The target is a DUF4325 domain-containing protein from Clostridium.

Target sequence: MKIEKINVLCKYSINIEKNKFIIKGDGLFSKEDAEDYIKIFQNAIKTTDVKDLILIIDNGQFRMSFPDTKSFYENVCNAYINAEFKEKYIIMPENDIAKIQIRKNADRIFDYIKVISDINVIE

Starting nanobody, numbered sequentially along the chain: QVKLEESGGGLVQAGGSLRLSCAASGSTSRVLLYGWFRQAPGKEREFVADIIVISGTTYYADSVKGRFTIYRDNYKNTVYLQMNSLKPEDTAVYYCNAYASRGWRDYWGQGTQVTVSS

Co-folded model of the target and the binder:
């Protein structure tokens, strides 16, 4: 399966390679872009048997244009935590502002999802 | 590749006003967003306001909403932060920020000190 969307200020994809379910979001996400993304993710996990897949959340080049969407981050955290993947990993953004956004609004995700430096750490 | 130069900081009494300016130069055609952050001693840098270049859409931190206004000069690469009804809690170094599509990177100015006395 491969889903790609390219907008003016950002792009995102969902791609299954071998046993990995890879989510990548690059660029500047508006509130609408972020809400569209979560709907696409939730639909993908409904239509895909994910129990034997490893979730990789690649936020390396991710940034949101708005800082104060705690409800969005709660919805995203719940969606990632509740999805029945075999294992779950997150790559933190390189961008300082995006790091702050995640730490402030999604800190509890780190109780459930392990941080890795890049996808090559996982075989 | 984007250079940002803040000015307009200073000492002001509570209830007063200041306007910060940020002059952008270099590869500014790729800038998608300008913003202001601030950092008080011993605290993390926190969001204040930003403006999306293409749409003019603005966002504000709850702590400054209704008191601060971010805007751009349509003819200059200059971003402003109008700060009204200033409080001692607004005391910080204020940083101009630009986010550019080339490399998906934030750029920062050197900061300008704002001190609000009681």
């Amino acid at each position: 399966m491969k889903i790609e969307k390219i907008n003016v200020l950002c792009k995102y994809s969902i791609n299954i390679e071998k046993n990995k379910f890879i989510i990548k979001g690059d660029g500047l996400f508006s509130k609408e872009d972020a809400e569209d993304y979560i709907k696409i993710f939730q639909n993908a996990i409904k239509t895909t048997d994910v129990k034997d897949l490893i979730l990789i959340i690649d936020n390396g080049q991710f940034r949101m244009s708005f800082p104060d969407t705690k409800s969005f981050y709660e919805n995203v955290c719940n969606a990632y935590i509740n999805a029945e993947f075999k294992e779950k990993y997150i790559i933190m953004p390189e961008n300082d502002i995006a790091k702050i956004q995640i730490r402030k609004n999604a800190d509890r995700i780190f109780d459930y999802i392990k941080v890795i430096s890049d996808i090559n750490v996982i075989e | 590749q984007v250079k940002l130069e803040e000015s307009g900081g200073g000492l002001v009494q509570a209830g007063g006003s200041l306007r910060l300016s940020c002059a952008a130069s270099g590869s500014t055609s790729r800038v998608l967003l300008y913003g202001w952050f601030r950092q008080a001693p011993g605290k993390e840098r926190e969001f204040v306001a930003d403006i999306i270049v293409i749409s003019g859409t603005t966002y504000y931190a709850d702590s400054v909403k209704g008191r601060f206004t971010i805007y751009r000069d349509n003819y200059k690469n200059t971003v402003y932060l109008q700060m009204n009804s200033l409080k001692p809690e607004d005391t910080a170094v204020y940083y101009c920020n630009a986010y550019a599509s080339r490399g998906w990177r934030d750029y920062w100015g050197q900061g300008t000190q704002v001190t609000v006395s009681s």

All structures and binding effects described here are computed predictions, not measurements.

## Design 1: I52V and Y59F

With I52V and Y59F in CDR2, the nanobody underperforms the starting design in silico. Originally, I52 grazes target L9, L28 and S65, while Y59 packs against target S65 and F66. Removing a methyl group and a hydroxyl leaves no reliable pose, and either loss could be responsible. The starting design remains the current lead.

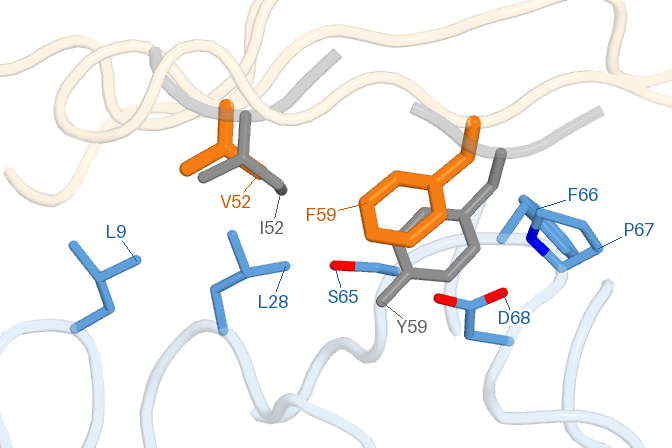
I52V and Y59F near target L9, L28, S65 and F66, with old side chains gray, new ones orange and target residues blue. Throughout, dashed lines are the polar contacts of just the one model drawn; the text counts only contacts that most of the models share.

## Design 2: Y99D

Y99D in CDR3 makes the modelled interaction weaker. The tyrosine rests on target L28 and R63, whereas the aspartate variant has no dependable placement. A negative charge might seem to suit arginine, but the ring's broad packing surface probably matters more.

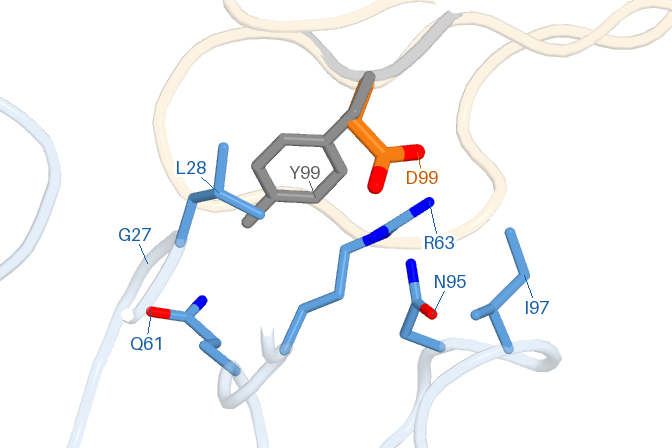
Y99D laid onto the earlier pose, with target L28 and R63.

## Design 3: D50E

D50E in CDR2 leaves the modelled interaction about the same. Aspartate only brushes target S65, while the longer glutamate packs on target F66 and hydrogen bonds to its backbone. Binder L33 also swaps target S65 for R63. The extra bond brings no net gain, perhaps because tucking a charge into the interface has its own cost, and the mutation is not kept.

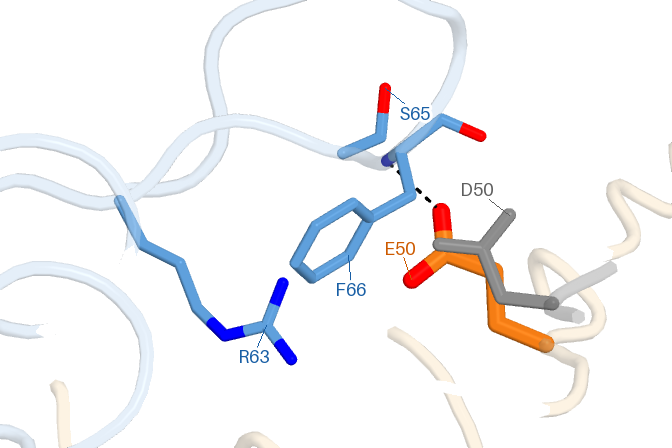
D50E with target R63, S65 and F66.

## Design 4: I52Y

The CDR2 mutation I52Y underperforms in silico. Isoleucine's light contact with target L9, L28 and S65 might suggest room to grow, yet tyrosine yields no convincing complex. Its rigid ring may be the wrong shape for the space.

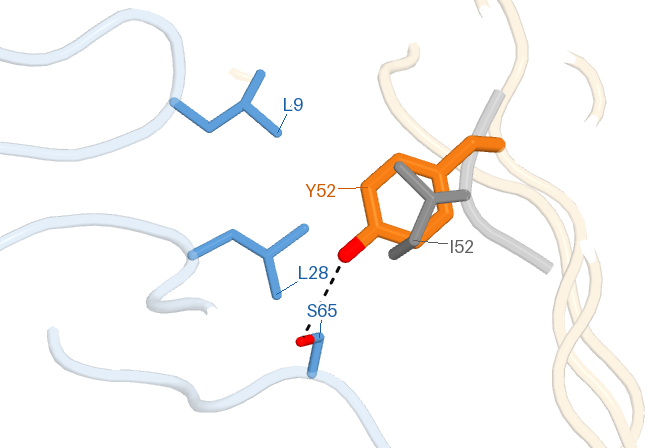
I52Y with target L9, L28 and S65.

## Design 5: N97D

N97D in CDR3 performs on a par with the current lead in silico. The asparagine's hydrogen bond to target R63 becomes a salt bridge, and binder Y99 gains contact with target G27. Since binder D106 already pairs with R63, a second acid may add little. Asparagine stays.

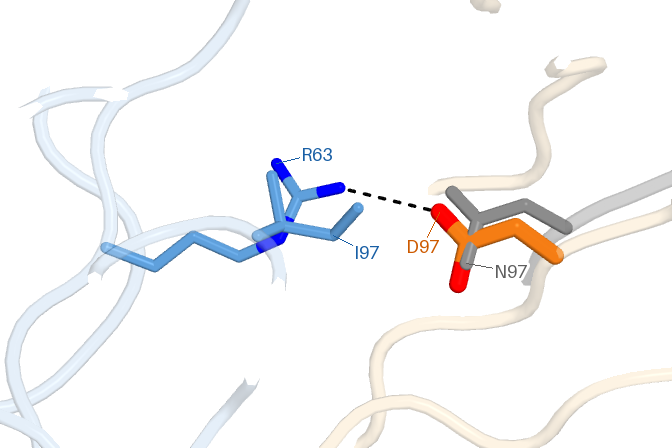
N97D with target R63 and I97.

## Design 6: D106W

The modelled interaction gets weaker with D106W in CDR3. The aspartate forms a salt bridge with target R63, hydrogen bonds to target N95 and packs on target I97. Tryptophan offers plenty of surface but no negative charge, which may explain why the variant finds no clear pose.

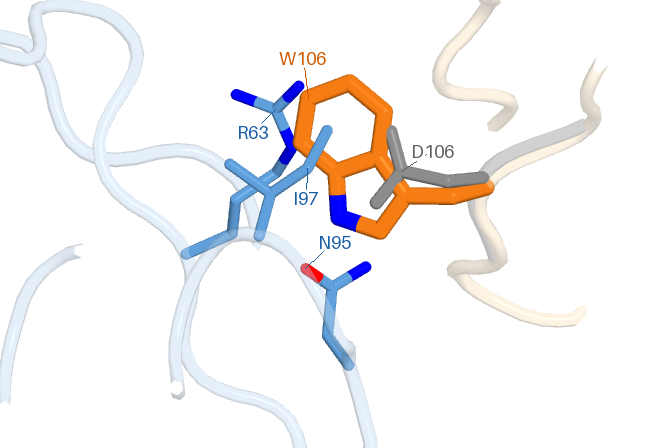
D106W laid onto the earlier pose, with target R63, N95 and I97.

## Design 7: Y99W and W104T

Combining Y99W and W104T in CDR3 underperforms in silico. In the current lead, Y99 covers target L28 and R63, and W104 lies against target G27 and Q61. Enlarging one ring while removing the other leaves the placement uncertain, and the two effects cannot be separated.

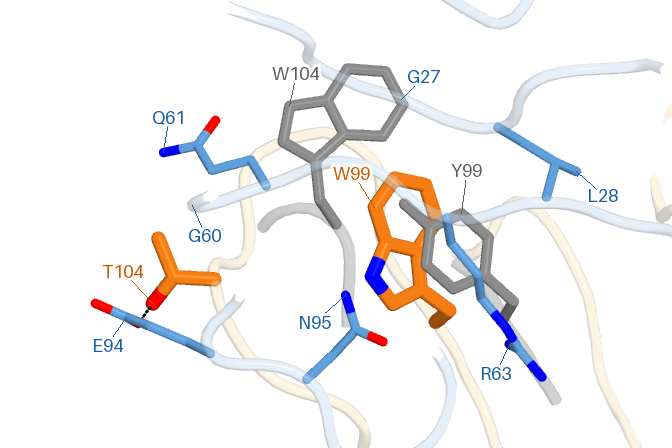
Y99W and W104T with target G27, L28, Q61 and R63.

## Design 8: L32T and D106Q

L32T in CDR1 and D106Q in CDR3 together weaken the modelled interaction. Threonine is smaller and more polar than the leucine that packs on target L9 and L28, and glutamine cannot reproduce aspartate's salt bridge to target R63. Either could account for the absence of a trustworthy pose.

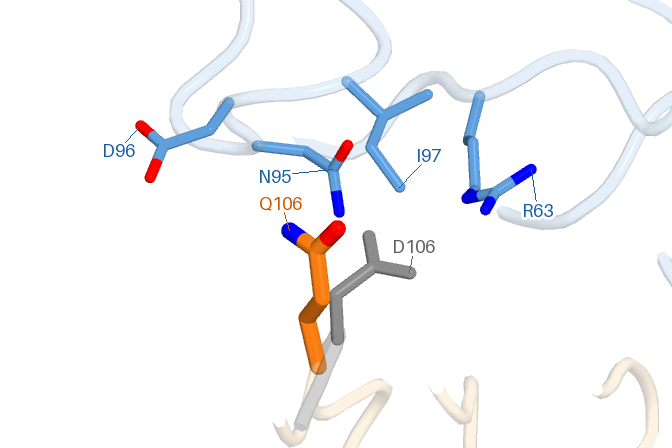
D106Q laid onto the earlier pose, with target R63, N95 and I97.

## Design 9: D106S

D106S also underperforms the current lead in silico. Serine is small and can hydrogen bond, yet the aspartate's contacts with target R63, N95 and I97 give way to an unresolved placement. Bulk alone is therefore an unlikely explanation for D106W, and the missing carboxylate is the common thread.

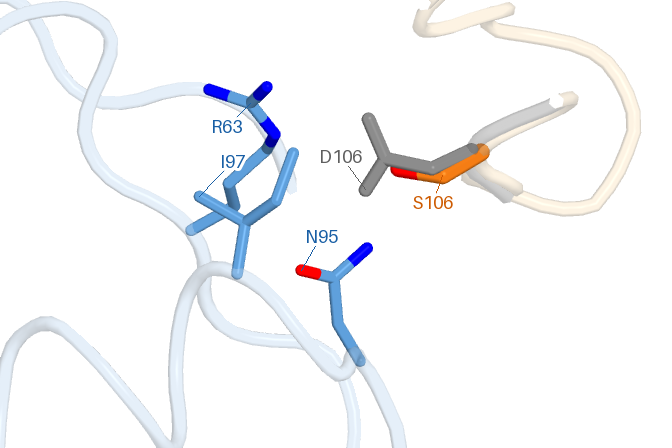
D106S laid onto the earlier pose, with target R63, N95 and I97.

## Design 10: Y99H and W104Q

With Y99H and W104Q, the modelled interaction is weaker. Both CDR3 positions become smaller and more polar, and no reliable pose emerges. Reduced packing on target L28 and R63 from binder position 99, or on target G27 and Q61 from position 104, could be the cause.

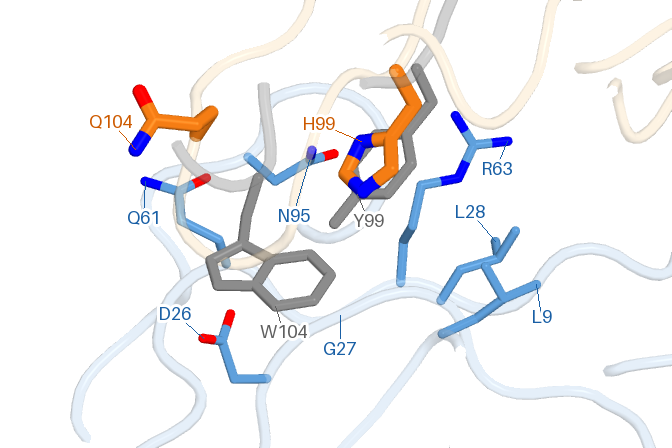
Y99H and W104Q with target G27, L28, Q61 and R63.

## Design 11: L32V and A100G

L32V in CDR1 plus A100G in CDR3 leaves the modelled interaction essentially unchanged. The shorter valine keeps leucine's contact with target L9 but no longer reaches target L28. Neither alanine nor glycine at binder position 100 touches the target consistently. The pair is tolerated but not carried forward.

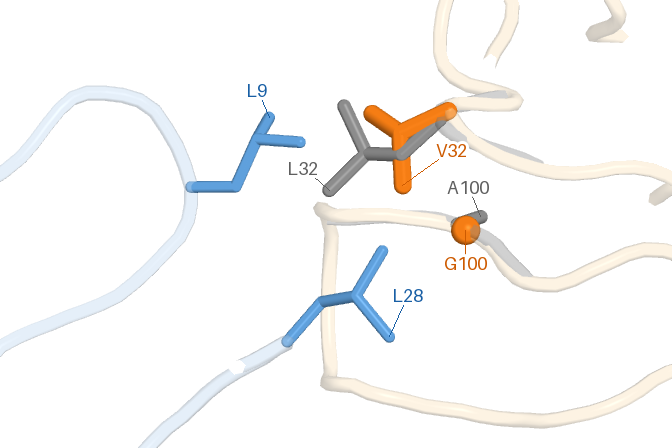
L32V and A100G, with target L9 and L28.

## Design 12: Y59D and Y99R

The pairing of Y59D in CDR2 with Y99R in CDR3 underperforms in silico. Charged side chains replace the rings that pack on target S65 and F66 and on target L28 and R63, respectively. The variant has no credible pose, plausibly through lost packing or repulsion between the new arginine and target R63.

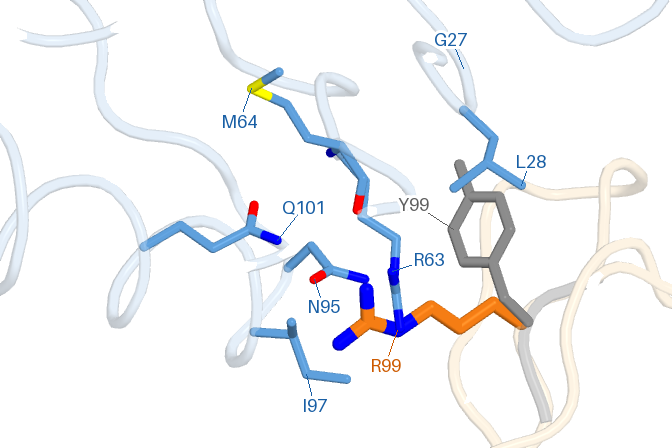
Y99R laid onto the earlier pose, with target L28, R63 and M64.

## Design 13: W104A

W104A in CDR3 makes the modelled interaction stronger, and this design becomes the current lead. Tryptophan's packing on target G27 and Q61 disappears, and alanine just grazes target N95. Binder N97 also loses its hydrogen bond to target R63. An unfavorable approach between binder D62 and target D68 goes away, but it also did so in designs 3 and 5 without benefit.

The contacts do not readily explain the gain, though the bulky ring may have constrained the loop. Since tryptophan is dispensable, position 99 becomes the likelier culprit in designs 7 and 10.

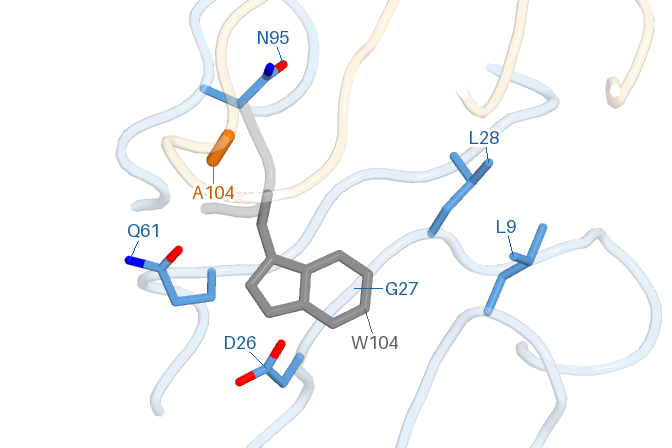
W104A with target G27, Q61 and N95.

## Design 14: S55N

Adding S55N in CDR2 outperforms the current lead in silico. Neither serine nor asparagine makes a persistent contact with the target, so the interface offers no direct explanation. An effect on loop shape is possible. The new lead carries W104A and S55N.

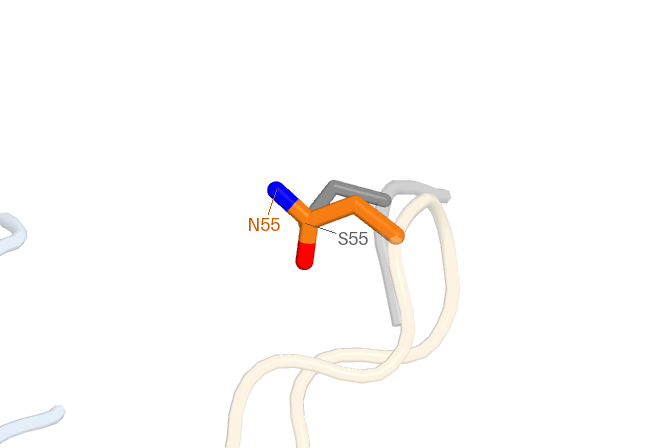
S55N, with no target residue close enough to be drawn.

## Design 15: R102D and D106L

The modelled interaction gets much weaker with R102D and D106L in CDR3. In the current lead, R102 forms a salt bridge with target D26, while D106 engages target R63, N95 and I97 despite lying near the like-charged target D96. The mutations remove both charge pairs and could set the new aspartate against D26. No dependable pose remains, though the contribution of each mutation is unknown.

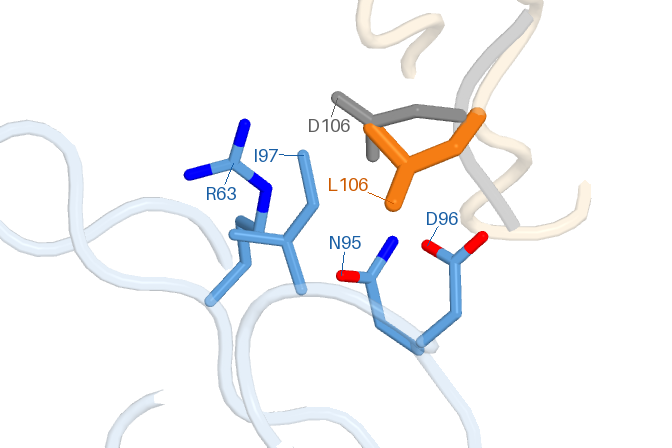
D106L laid onto the earlier pose, with target R63, N95, D96 and I97.

## Design 16: D50G and Y99F

D50G in CDR2 and Y99F in CDR3 together strengthen the modelled interaction, and both join the current lead. Glycine gives up aspartate's faint contact with target S65. Phenylalanine keeps tyrosine's packing on target L28 and R63 and adds target M64.

The whole pose shifts. Binder L33 gains target F66, while framework residues F37 and E44 gain target M64 and I100, respectively. Binder L33 and Y59 leave target S65, and binder D106 is no longer close to target D96. Shedding a carboxylate and a hydroxyl may let the nonpolar surfaces fit more snugly, but neither mutation is tested alone.

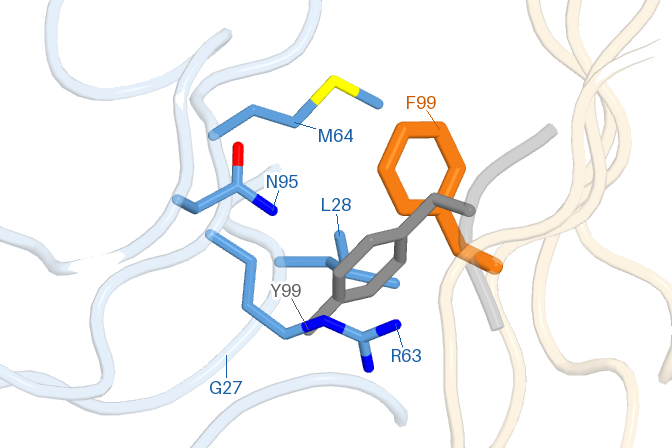
Y99F with target L28, R63 and M64.

## Design 17: L32I

L32I in CDR1 underperforms the current lead in silico. Both isomers pack on target L9, but binder I52 loses its contact with target F66, and binder D62 again approaches the like-charged target D68. The altered shape may nudge this pose out of register, although the similarly branched valine was tolerated in an earlier design.

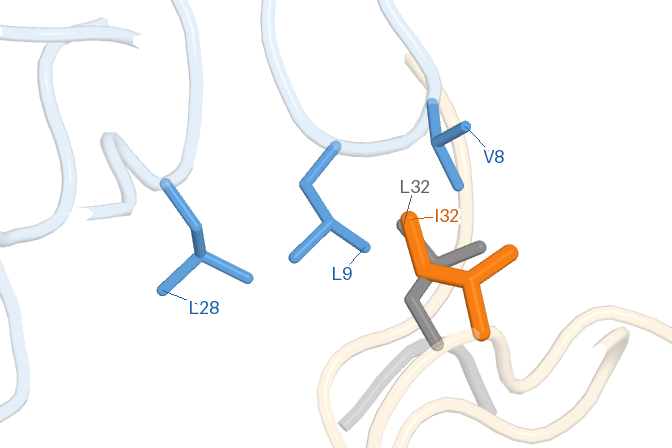
L32I with target V8, L9 and L28.

## Design 18: L32F

L32F makes the modelled interaction far weaker. Leucine sits against target L9, whereas phenylalanine leaves the nanobody without a convincing placement. The ring is probably too large or rigid for this spot, so leucine stays.

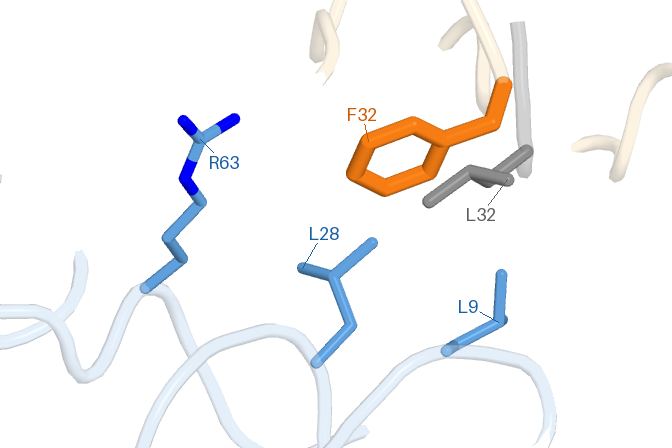
L32F with target L9, L28 and R63.

## What this target wants

Design 16 is the best overall, carrying D50G, S55N, Y99F and W104A. It far outperforms the starting nanobody in silico, and its interface is predicted with confidence.

Final sequence: QVKLEESGGGLVQAGGSLRLSCAASGSTSRVLLYGWFRQAPGKEREFVAGIIVINGTTYYADSVKGRFTIYRDNYKNTVYLQMNSLKPEDTAVYYCNAFASRGARDYWGQGTQVTVSS

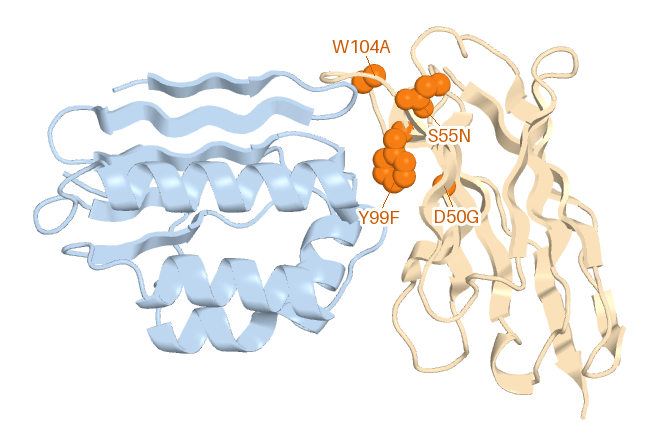
The final complex, with the target pale blue, the binder pale orange and side chains that differ from the start as orange spheres.

The predictions favor broad nonpolar coverage of the target. Aliphatic side chains at binder L32, L33 and I52 cover target L9, L28 and F66 between them. Aromatic framework residues F37, F47 and W108 meet target M64, F66, P67 and I97. Binder Y59 packs on target S30, F66 and P67 and hydrogen bonds to target E32.

Target R63 is the polar focus. The predictions favor aspartate at binder position 106 to pair with it and hydrogen bond to target N95, along with a phenyl ring at 99 to pack against it. The backbone of binder A100 adds a hydrogen bond to R63.

Small residues fit at binder position 104 and, alongside F99, at 50, while asparagine is favored at 55 for unclear reasons. The predictions argue against replacing D106, putting a charge at 99, or placing aromatic rings at 32 or 52.